The target was a bacterial DUF2283 domain-containing protein, or one domain of it: MKPLKVTYDGEANAAYIYLTDPQVQPKSAYTYPCDPIAVDGMINLDFDRSGVLIGIEVLAADSKLPPFLLESAERIDRKGS

The starting binder was a 126-residue nanobody: QVQLVESGGGLVQAGGSLRLSCAASGRTFSIQAMGWYRQAPGKQRELVAAINRDGSTEYGDFVKGRFTISRGNAKNTVYLQMNSLSVEDTAVYYCAAMIRARPWYDLSNENQYHYWGQGTQVTVSS

Modelled complex:
């Protein structure tokens, strides 16, 4: 069983959870922002044209995701800069 | 986490020009893209222009070469030069910023922008 790919940007405090193969470049058709009051933050759902959920964007990630997930995530705030 | 402040709006005669500015502060190192959206009364908010961290740009179809987005030397400020303005350009113009998180992003998808300014009114008189 492969773990899901998760990336974490520590400067932005934002994470992305991939729900599709990262090597396939999915085309997002639309993004649904969850109610910021109800989720106490910003959690955004990305869908392809067929309506399939392809990813989840989580802001304020250090308060919304468990630490073990962030610790194992691929850091994107240090790569390429 | 990011604050955006617009300036430069106002009243201008048709055929005239305005230059809008947007200054970002806070955790600006993580900004992937900044841009301008506008909303006229009774209309949906629409992309005017956006500039990616790599310098590439995208414009709304109605712009037709009349507007130019650019970034200042410090890269925390973006400008919108608006030329050949017409009455149809009357709207509130909003600055917006997209934080680096998703691997694929769409500069024209307003739901992917995380931070928004309060807007600046642009009014074009005939």
């Amino acid at each position: 069983m492969k773990p899901l790919k998760v990336t974490y940007d520590g400067e932005a405090n934002a994470a992305y959870i991939y729900l599709t193969d990262p090597q396939v470049q999915p085309k997002s058709a639309y993004t649904y922002p969850c109610d910021p009051i109800a989720v106490d933050g910003m959690i955004n759902l990305d869908f392809d044209r067929s309506g399939v959920l392809i990813g989840i964007e989580v802001l304020a990630a250090d308060s919304k995701l468990p630490p073990f997930l962030l610790e194992s995530a691929e850091r994107i705030d240090r790569k390429g800069s | 986490q990011v604050q955006l402040v617009e300036s430069g709006g106002g009243l201008v005669q048709a055929g005239g020009s305005l230059r809008l500015s947007c200054a970002a502060s806070g955790r600006t190192f993580s900004i992937q893209a900044m841009g301008w959206y506008r909303q006229a009364p009774g209309k949906q908010r629409e992309l005017v222009a956006a500039i990616n961290r790599d310098g590439s740009t995208e414009y709304g179809d109605f712009v037709k070469g009349r507007f130019t987005i650019s970034r200042g030397n410090a890269k925390n400020t973006v400008y919108l030069q608006m030329n050949s303005l017409s009455v149809e350009d009357t709207a509130v113009y909003y600055c917006a910023a997209m934080i680096r998180a998703r691997p694929w992003y769409d500069l024209s998808n307003e739901n992917q922008y995380h931070y928004w300014g309060q807007g600046t009114q642009v009014t074009v008189s005939s």

The site lay across the target's strands and adjoining loops. It included acidic residues (Asp9, Glu11, Asp46, Glu57), aromatic and aliphatic ones (Ala14, Tyr16, Tyr18, Ile54), and a stretch from Ser28 to Pro33. The nanobody met it mainly through CDR3, with CDR1 beside target Glu11 and Ala12. Numbering runs sequentially along each chain and follows no antibody scheme. All structures and effects on binding were computed, so they are plausible estimates, not measurements.

## Round 1

R27Y/N111Y left predicted affinity about the same, and the starting design remained the running best. In CDR1, Arg27 had hydrogen-bonded to the backbone of target Glu11, which Tyr27 only grazed. In CDR3, Tyr111 lay against target Thr31 and Pro33 as Asn111 had, but lost the bond to the Thr31 backbone. Either these bonds mattered little or the aromatic rings compensated.

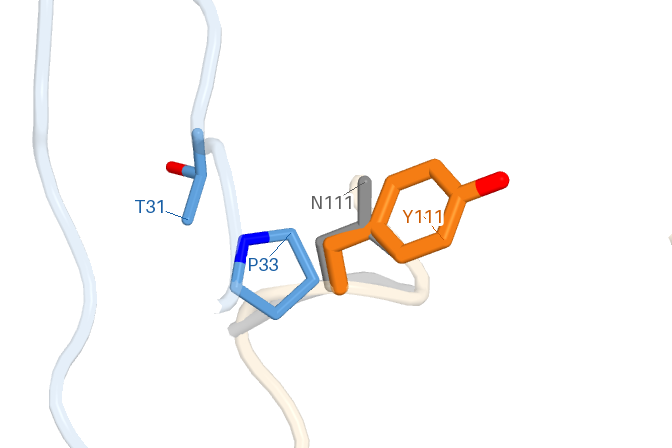
N111Y beside target Thr31 and Pro33, with the old side chain in gray, the new one in orange and target residues in blue. These views use one predicted model apiece and draw its polar contacts as dashes; the discussion ignores those that don't recur across predictions.

## Round 2

F29S/S30T gave a predicted gain and became the running best. Binder Phe29 had rested against target Glu11, whereas Ser29 hydrogen-bonded to it. Binder Thr30 kept the contact with target Ala12 and reached Glu11 too. A hydroxyl probably suited the carboxylate better than a phenyl ring did, and threonine offered an extra methyl, but neither change was tested alone.

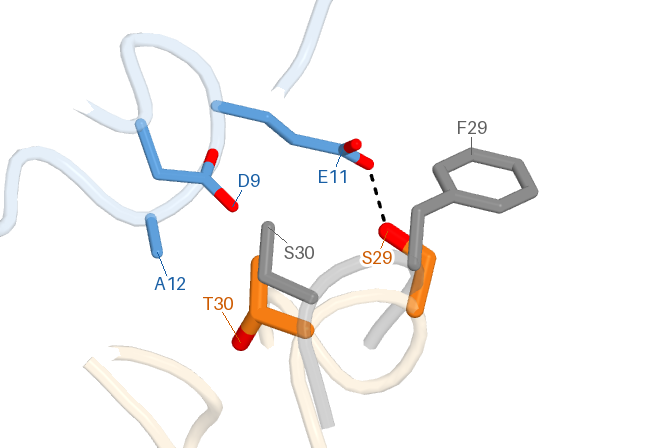
F29S/S30T with target Asp9, Glu11 and Ala12.

## Round 3

Q112R scored below the running best. Binder Gln112 had both packed against and hydrogen-bonded to target Thr31. Arginine kept the bond and added bonds to target Ser28, but lost the packing, while binder Trp104 came away from target Tyr18 and Ile54. Accommodating the longer side chain may have cost more in nonpolar contact than the new bonds returned.

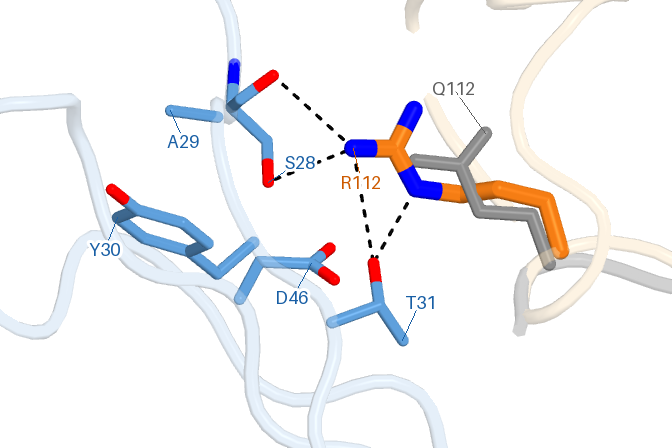
Q112R with target Ser28, Ala29, Tyr30, Thr31 and Asp46.

## Round 4

With A101S, predicted affinity was essentially unchanged, and the change was not kept. Binder Ser101 touched target Glu57 as alanine had and added a hydrogen bond to it. That bond may only have repaid the cost of taking both groups out of water.

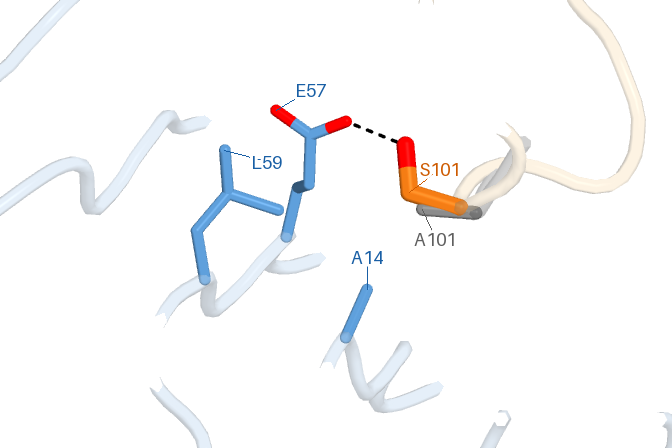
A101S near target Ala14, Glu57 and Leu59.

## Round 5

I99L/D106L brought a large predicted gain, and both changes were carried forward. Binder Leu99 settled against target Ala12, which Ile99 had only brushed. Binder position 106 stayed peripheral, trading a glancing contact with target Lys27 for similar ones with Ser28 and Ala29.

Elsewhere, binder Asn109 and Gln112 gained hydrogen bonds to the target backbone at Ala29 and Ser28, respectively, and binder Arg100 reached target Asp77. Binder Ala101 lost contact with target Glu57, as did binder Arg102 with target Tyr16. CDR3 seemed to have reseated favorably, though the credit could not be divided between the leucines.

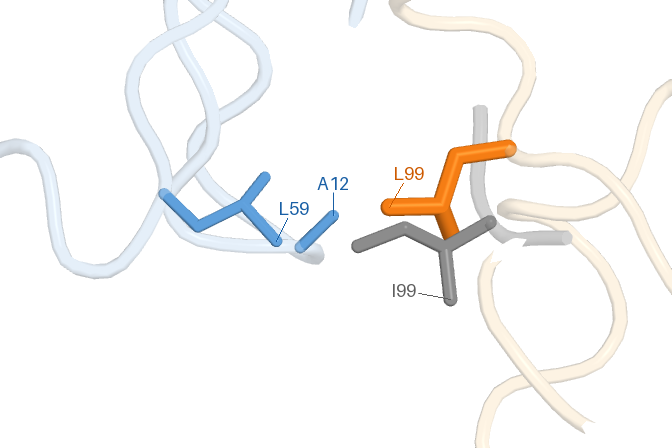
I99L with target Ala12 and Leu59.

## Round 6

Q112L was expected to reduce affinity sharply. Binder Leu112 still touched target Thr31, but could not make glutamine's hydrogen bonds to Ser28 and Thr31. The contacts recently gained by binder Leu99, Arg100 and Asn109 also vanished, although binder Arg102 and Trp104 picked up others. The glutamine amide probably helped hold CDR3 in register.

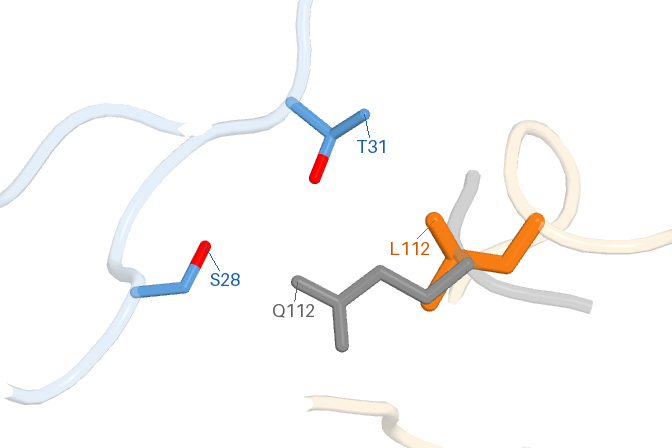
Q112L beside target Ser28 and Thr31.

## Round 7

Predicted affinity was higher with A101I, which joined the running best. Binder Ala101 had been touching only target Ala14. Isoleucine kept that contact and extended to target Thr7, Tyr8, Ala15, Tyr16, Glu57 and Ile76, while binder Arg102 gained packing against Glu57. The branched hydrocarbon apparently filled space that alanine, and earlier serine, had left open.

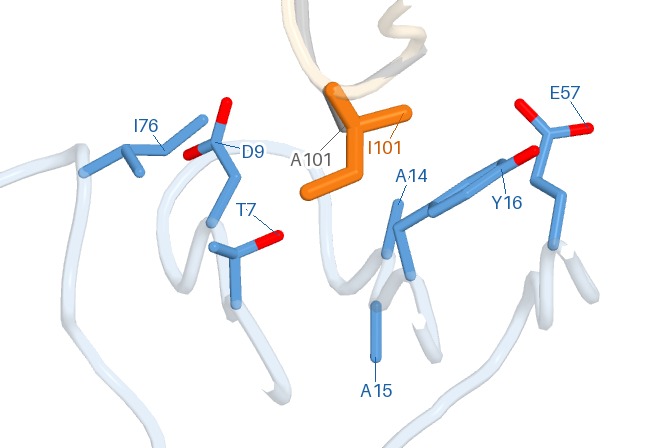
A101I among target Thr7, Asp9, Ala14, Ala15, Tyr16, Glu57 and Ile76.

## Round 8

S29K/P103Y scored far below the running best. Binder Ser29 had hydrogen-bonded to target Glu11, and binder Pro103 had sat against target Tyr16 and Tyr18. The variant could not be placed reliably on the target, so its contacts could not show which change was responsible.

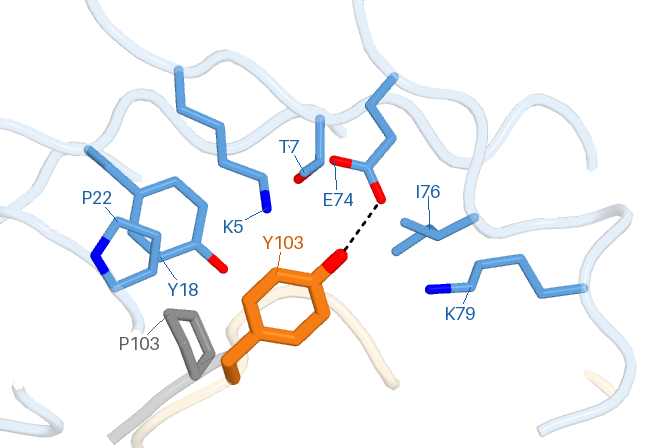
P103Y with nearby target residues, including Thr7, Tyr18, Pro22 and Ile76.

## Round 9

R100H/N109Y produced a large predicted loss. Binder Arg100 had formed salt bridges with target Asp9 and Glu11, and binder Asn109 had bonded to the backbone of target Ala29. No trustworthy binding arrangement emerged for the variant. A shorter, mostly neutral histidine would probably bridge those acids poorly, but the bulky tyrosine may also have contributed.

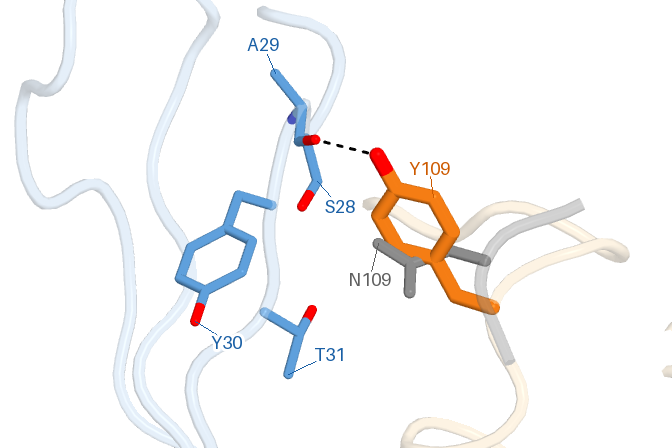
N109Y alongside target Ser28, Ala29, Tyr30 and Thr31.

## Round 10

After T30W/Q112N, predicted affinity was much lower. Binder Trp30 lay against target Ile76 and Asp77, away from threonine's place at Glu11 and Ala12. The shorter binder Asn112 bonded to target Thr31 but no longer to Ser28.

Binder Gln1 and Arg27 found new polar partners, but binder Ser29, Leu99 and Arg100 lost their respective links to target Glu11, Ala12 and Asp9. This suggested a shifted binding pose, which either change could have caused.

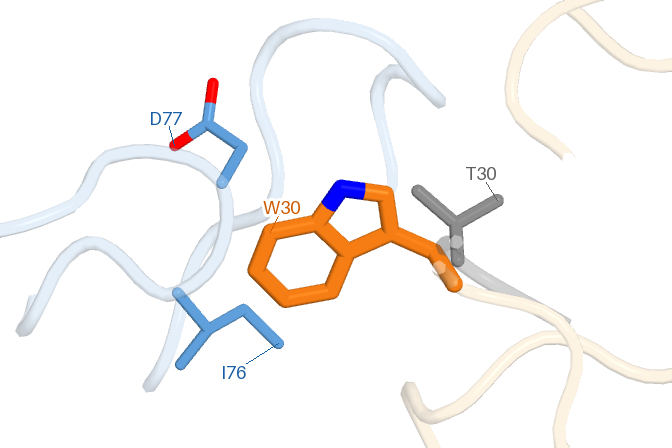
T30W near target Ile76 and Asp77, with the old binder overlaid on the new pose.

## Round 11

W104H scored level with the running best, and tryptophan stayed. Binder His104 gave up tryptophan's contacts with target Tyr18, Thr20, Pro22 and Gln25 for Tyr16, Lys27 and Ser28, and hydrogen-bonded to the Pro26 backbone. Binder Ile101 and Arg102 lost packing against target Glu57. Both versions touched target Pro26 and Ile54 and made a backbone-to-backbone bond with Ser28, which may explain the tolerance.

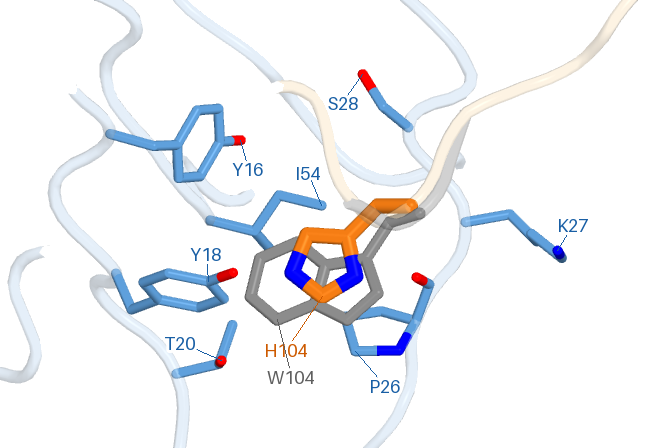
W104H among target Tyr16, Tyr18, Thr20, Pro26, Lys27, Ser28 and Ile54.

## Round 12

R102E was expected to reduce affinity greatly. Binder Arg102 had formed salt bridges with target Asp46 and Glu57, and with glutamate the complex could not be modelled with confidence. Placing a negative charge beside those carboxylates most likely turned attraction into repulsion.

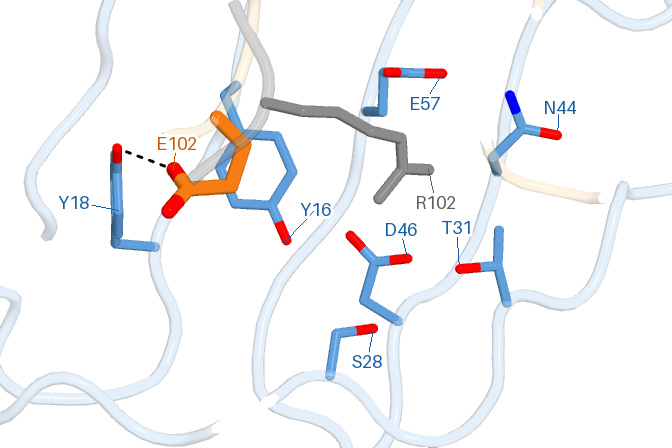
R102E with surrounding target residues, including Tyr16, Asn44, Asp46 and Glu57.

## Round 13

T30R/N111D led to a steep predicted loss. Binder Arg30 left target Glu11 and Ala12 to form a salt bridge with Asp9 and contact Ile76. Binder Asp111 stayed against target Thr31 and Pro33 but lost asparagine's backbone bond.

Despite added packing by binder Ile101 and Arg102, binder Ser29, Leu99 and Arg100 lost the same links as in round 10. The new arginine may have displaced Arg100 from target Asp9, though its effect was not isolated.

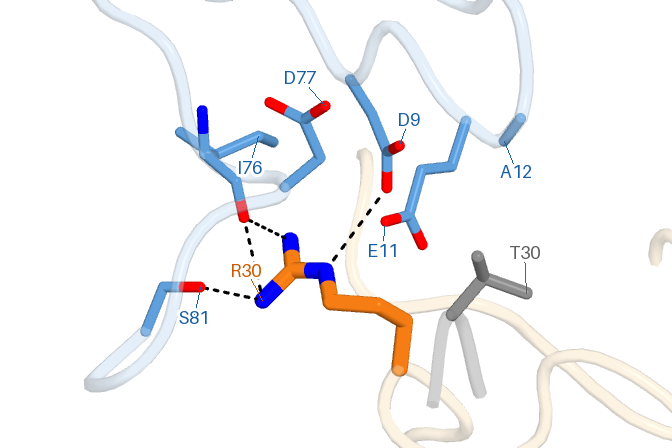
T30R with target Asp9, Glu11, Ala12, Ile76, Asp77 and Ser81.

## Round 14

P103Y on its own scored far below the running best. As in round 8, the nanobody's placement was uncertain. Binder Pro103 had fitted against target Tyr16 and Tyr18, and tyrosine may have been too large there or lacked proline's restraint on the loop. This change was enough to account for the earlier loss, leaving the effect of S29K unknown.

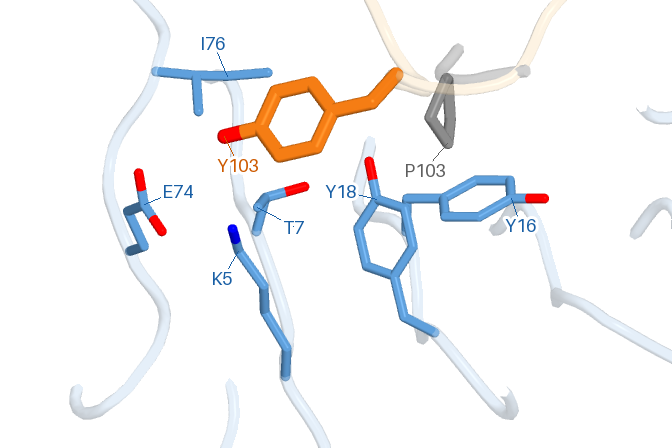
P103Y near target Lys5, Thr7, Tyr16, Tyr18, Glu74 and Ile76.

## Round 15

T30N made predicted affinity much lower. Binder Thr30 had nestled against target Glu11 and Ala12, whereas asparagine only skimmed Asp9 and Ala12. Binder Arg102 gained contact with target Tyr16, but binder Ser29 and Arg100 lost their bonds to target Glu11, and binder Leu99 left target Ala12. Threonine's compact, branched shape probably supported this whole cluster, consistent with the disruption in the tryptophan and arginine variants.

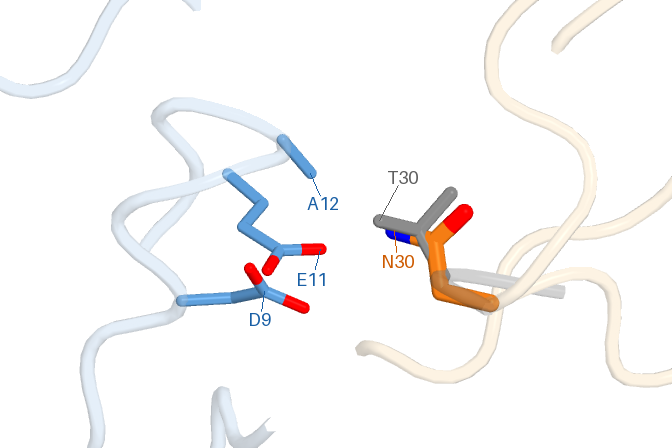
T30N beside target Asp9, Glu11 and Ala12.

## Round 16

For L99G/R102H, the predicted loss was large. Binder Gly99 made no lasting contact where leucine had met target Ala12. Binder His102 touched target Tyr16 and hydrogen-bonded to Asp46, but lacked arginine's salt bridges to Asp46 and Glu57. A new bond from binder Arg27 to the backbone of target Glu11 evidently did not compensate. Lost packing and lost charge pairing could both have mattered.

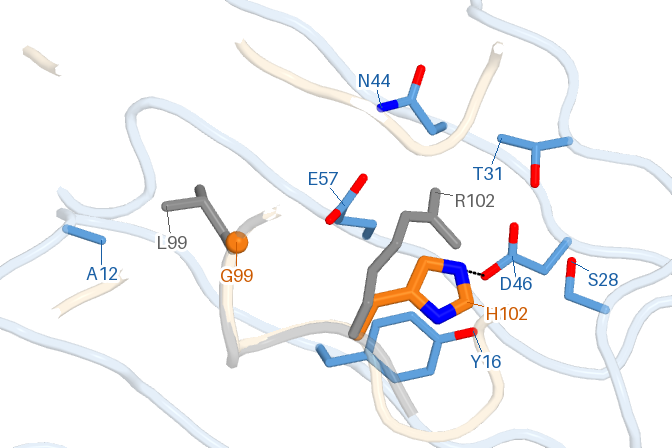
L99G/R102H with target residues including Ala12, Tyr16, Asp46 and Glu57.

## The final design

The best design overall came from round 7 and carried F29S/S30T/I99L/A101I/D106L. Its predicted affinity was far higher than that of the starting nanobody, and its interface was modelled with confidence.

Final sequence: QVQLVESGGGLVQAGGSLRLSCAASGRTSTIQAMGWYRQAPGKQRELVAAINRDGSTEYGDFVKGRFTISRGNAKNTVYLQMNSLSVEDTAVYYCAAMLRIRPWYLLSNENQYHYWGQGTQVTVSS

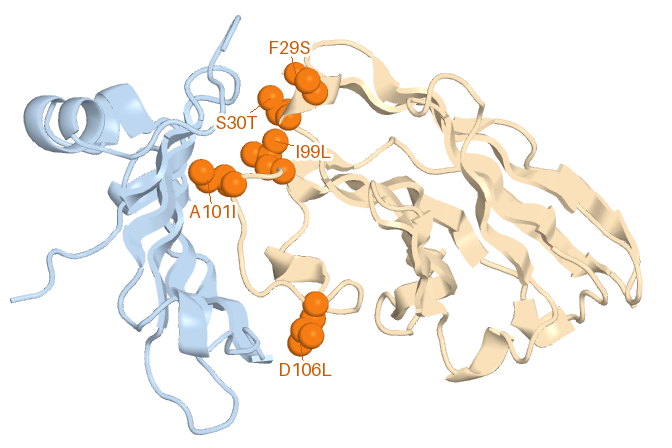
The whole final complex, with the target in pale blue, the binder in pale orange and side chains that differ from the start as orange spheres.

## What this target wants from a binder

The predictions favored a CDR3 that combined positive charge with close nonpolar packing. Binder Arg100 paired with target Asp9 and Glu11, and binder Arg102 with target Asp46 and Glu57. Between them, binder position 101 did best with a branched hydrophobic side chain, while proline at 103 suited target Tyr16 and Tyr18. Binder position 104 accepted tryptophan or histidine, and leucines at 99 and 106 were favored as a pair.

Around this core, the preferred binder residues were a small hydroxyl-bearing pair, Ser29 and Thr30, at the target's Glu11 loop, and Gln112, with the length and polarity to bond to target Ser28 and Thr31.

The predictions argued against an acid at binder position 102, tyrosine at 103, asparagine at 30, and leucine or arginine at 112. Paired changes also cast doubt on bulky residues at 30 and on histidine at 100 or 102. An extra hydrogen bond or salt bridge did not ensure higher predicted affinity, especially when neighboring contacts were lost along the way.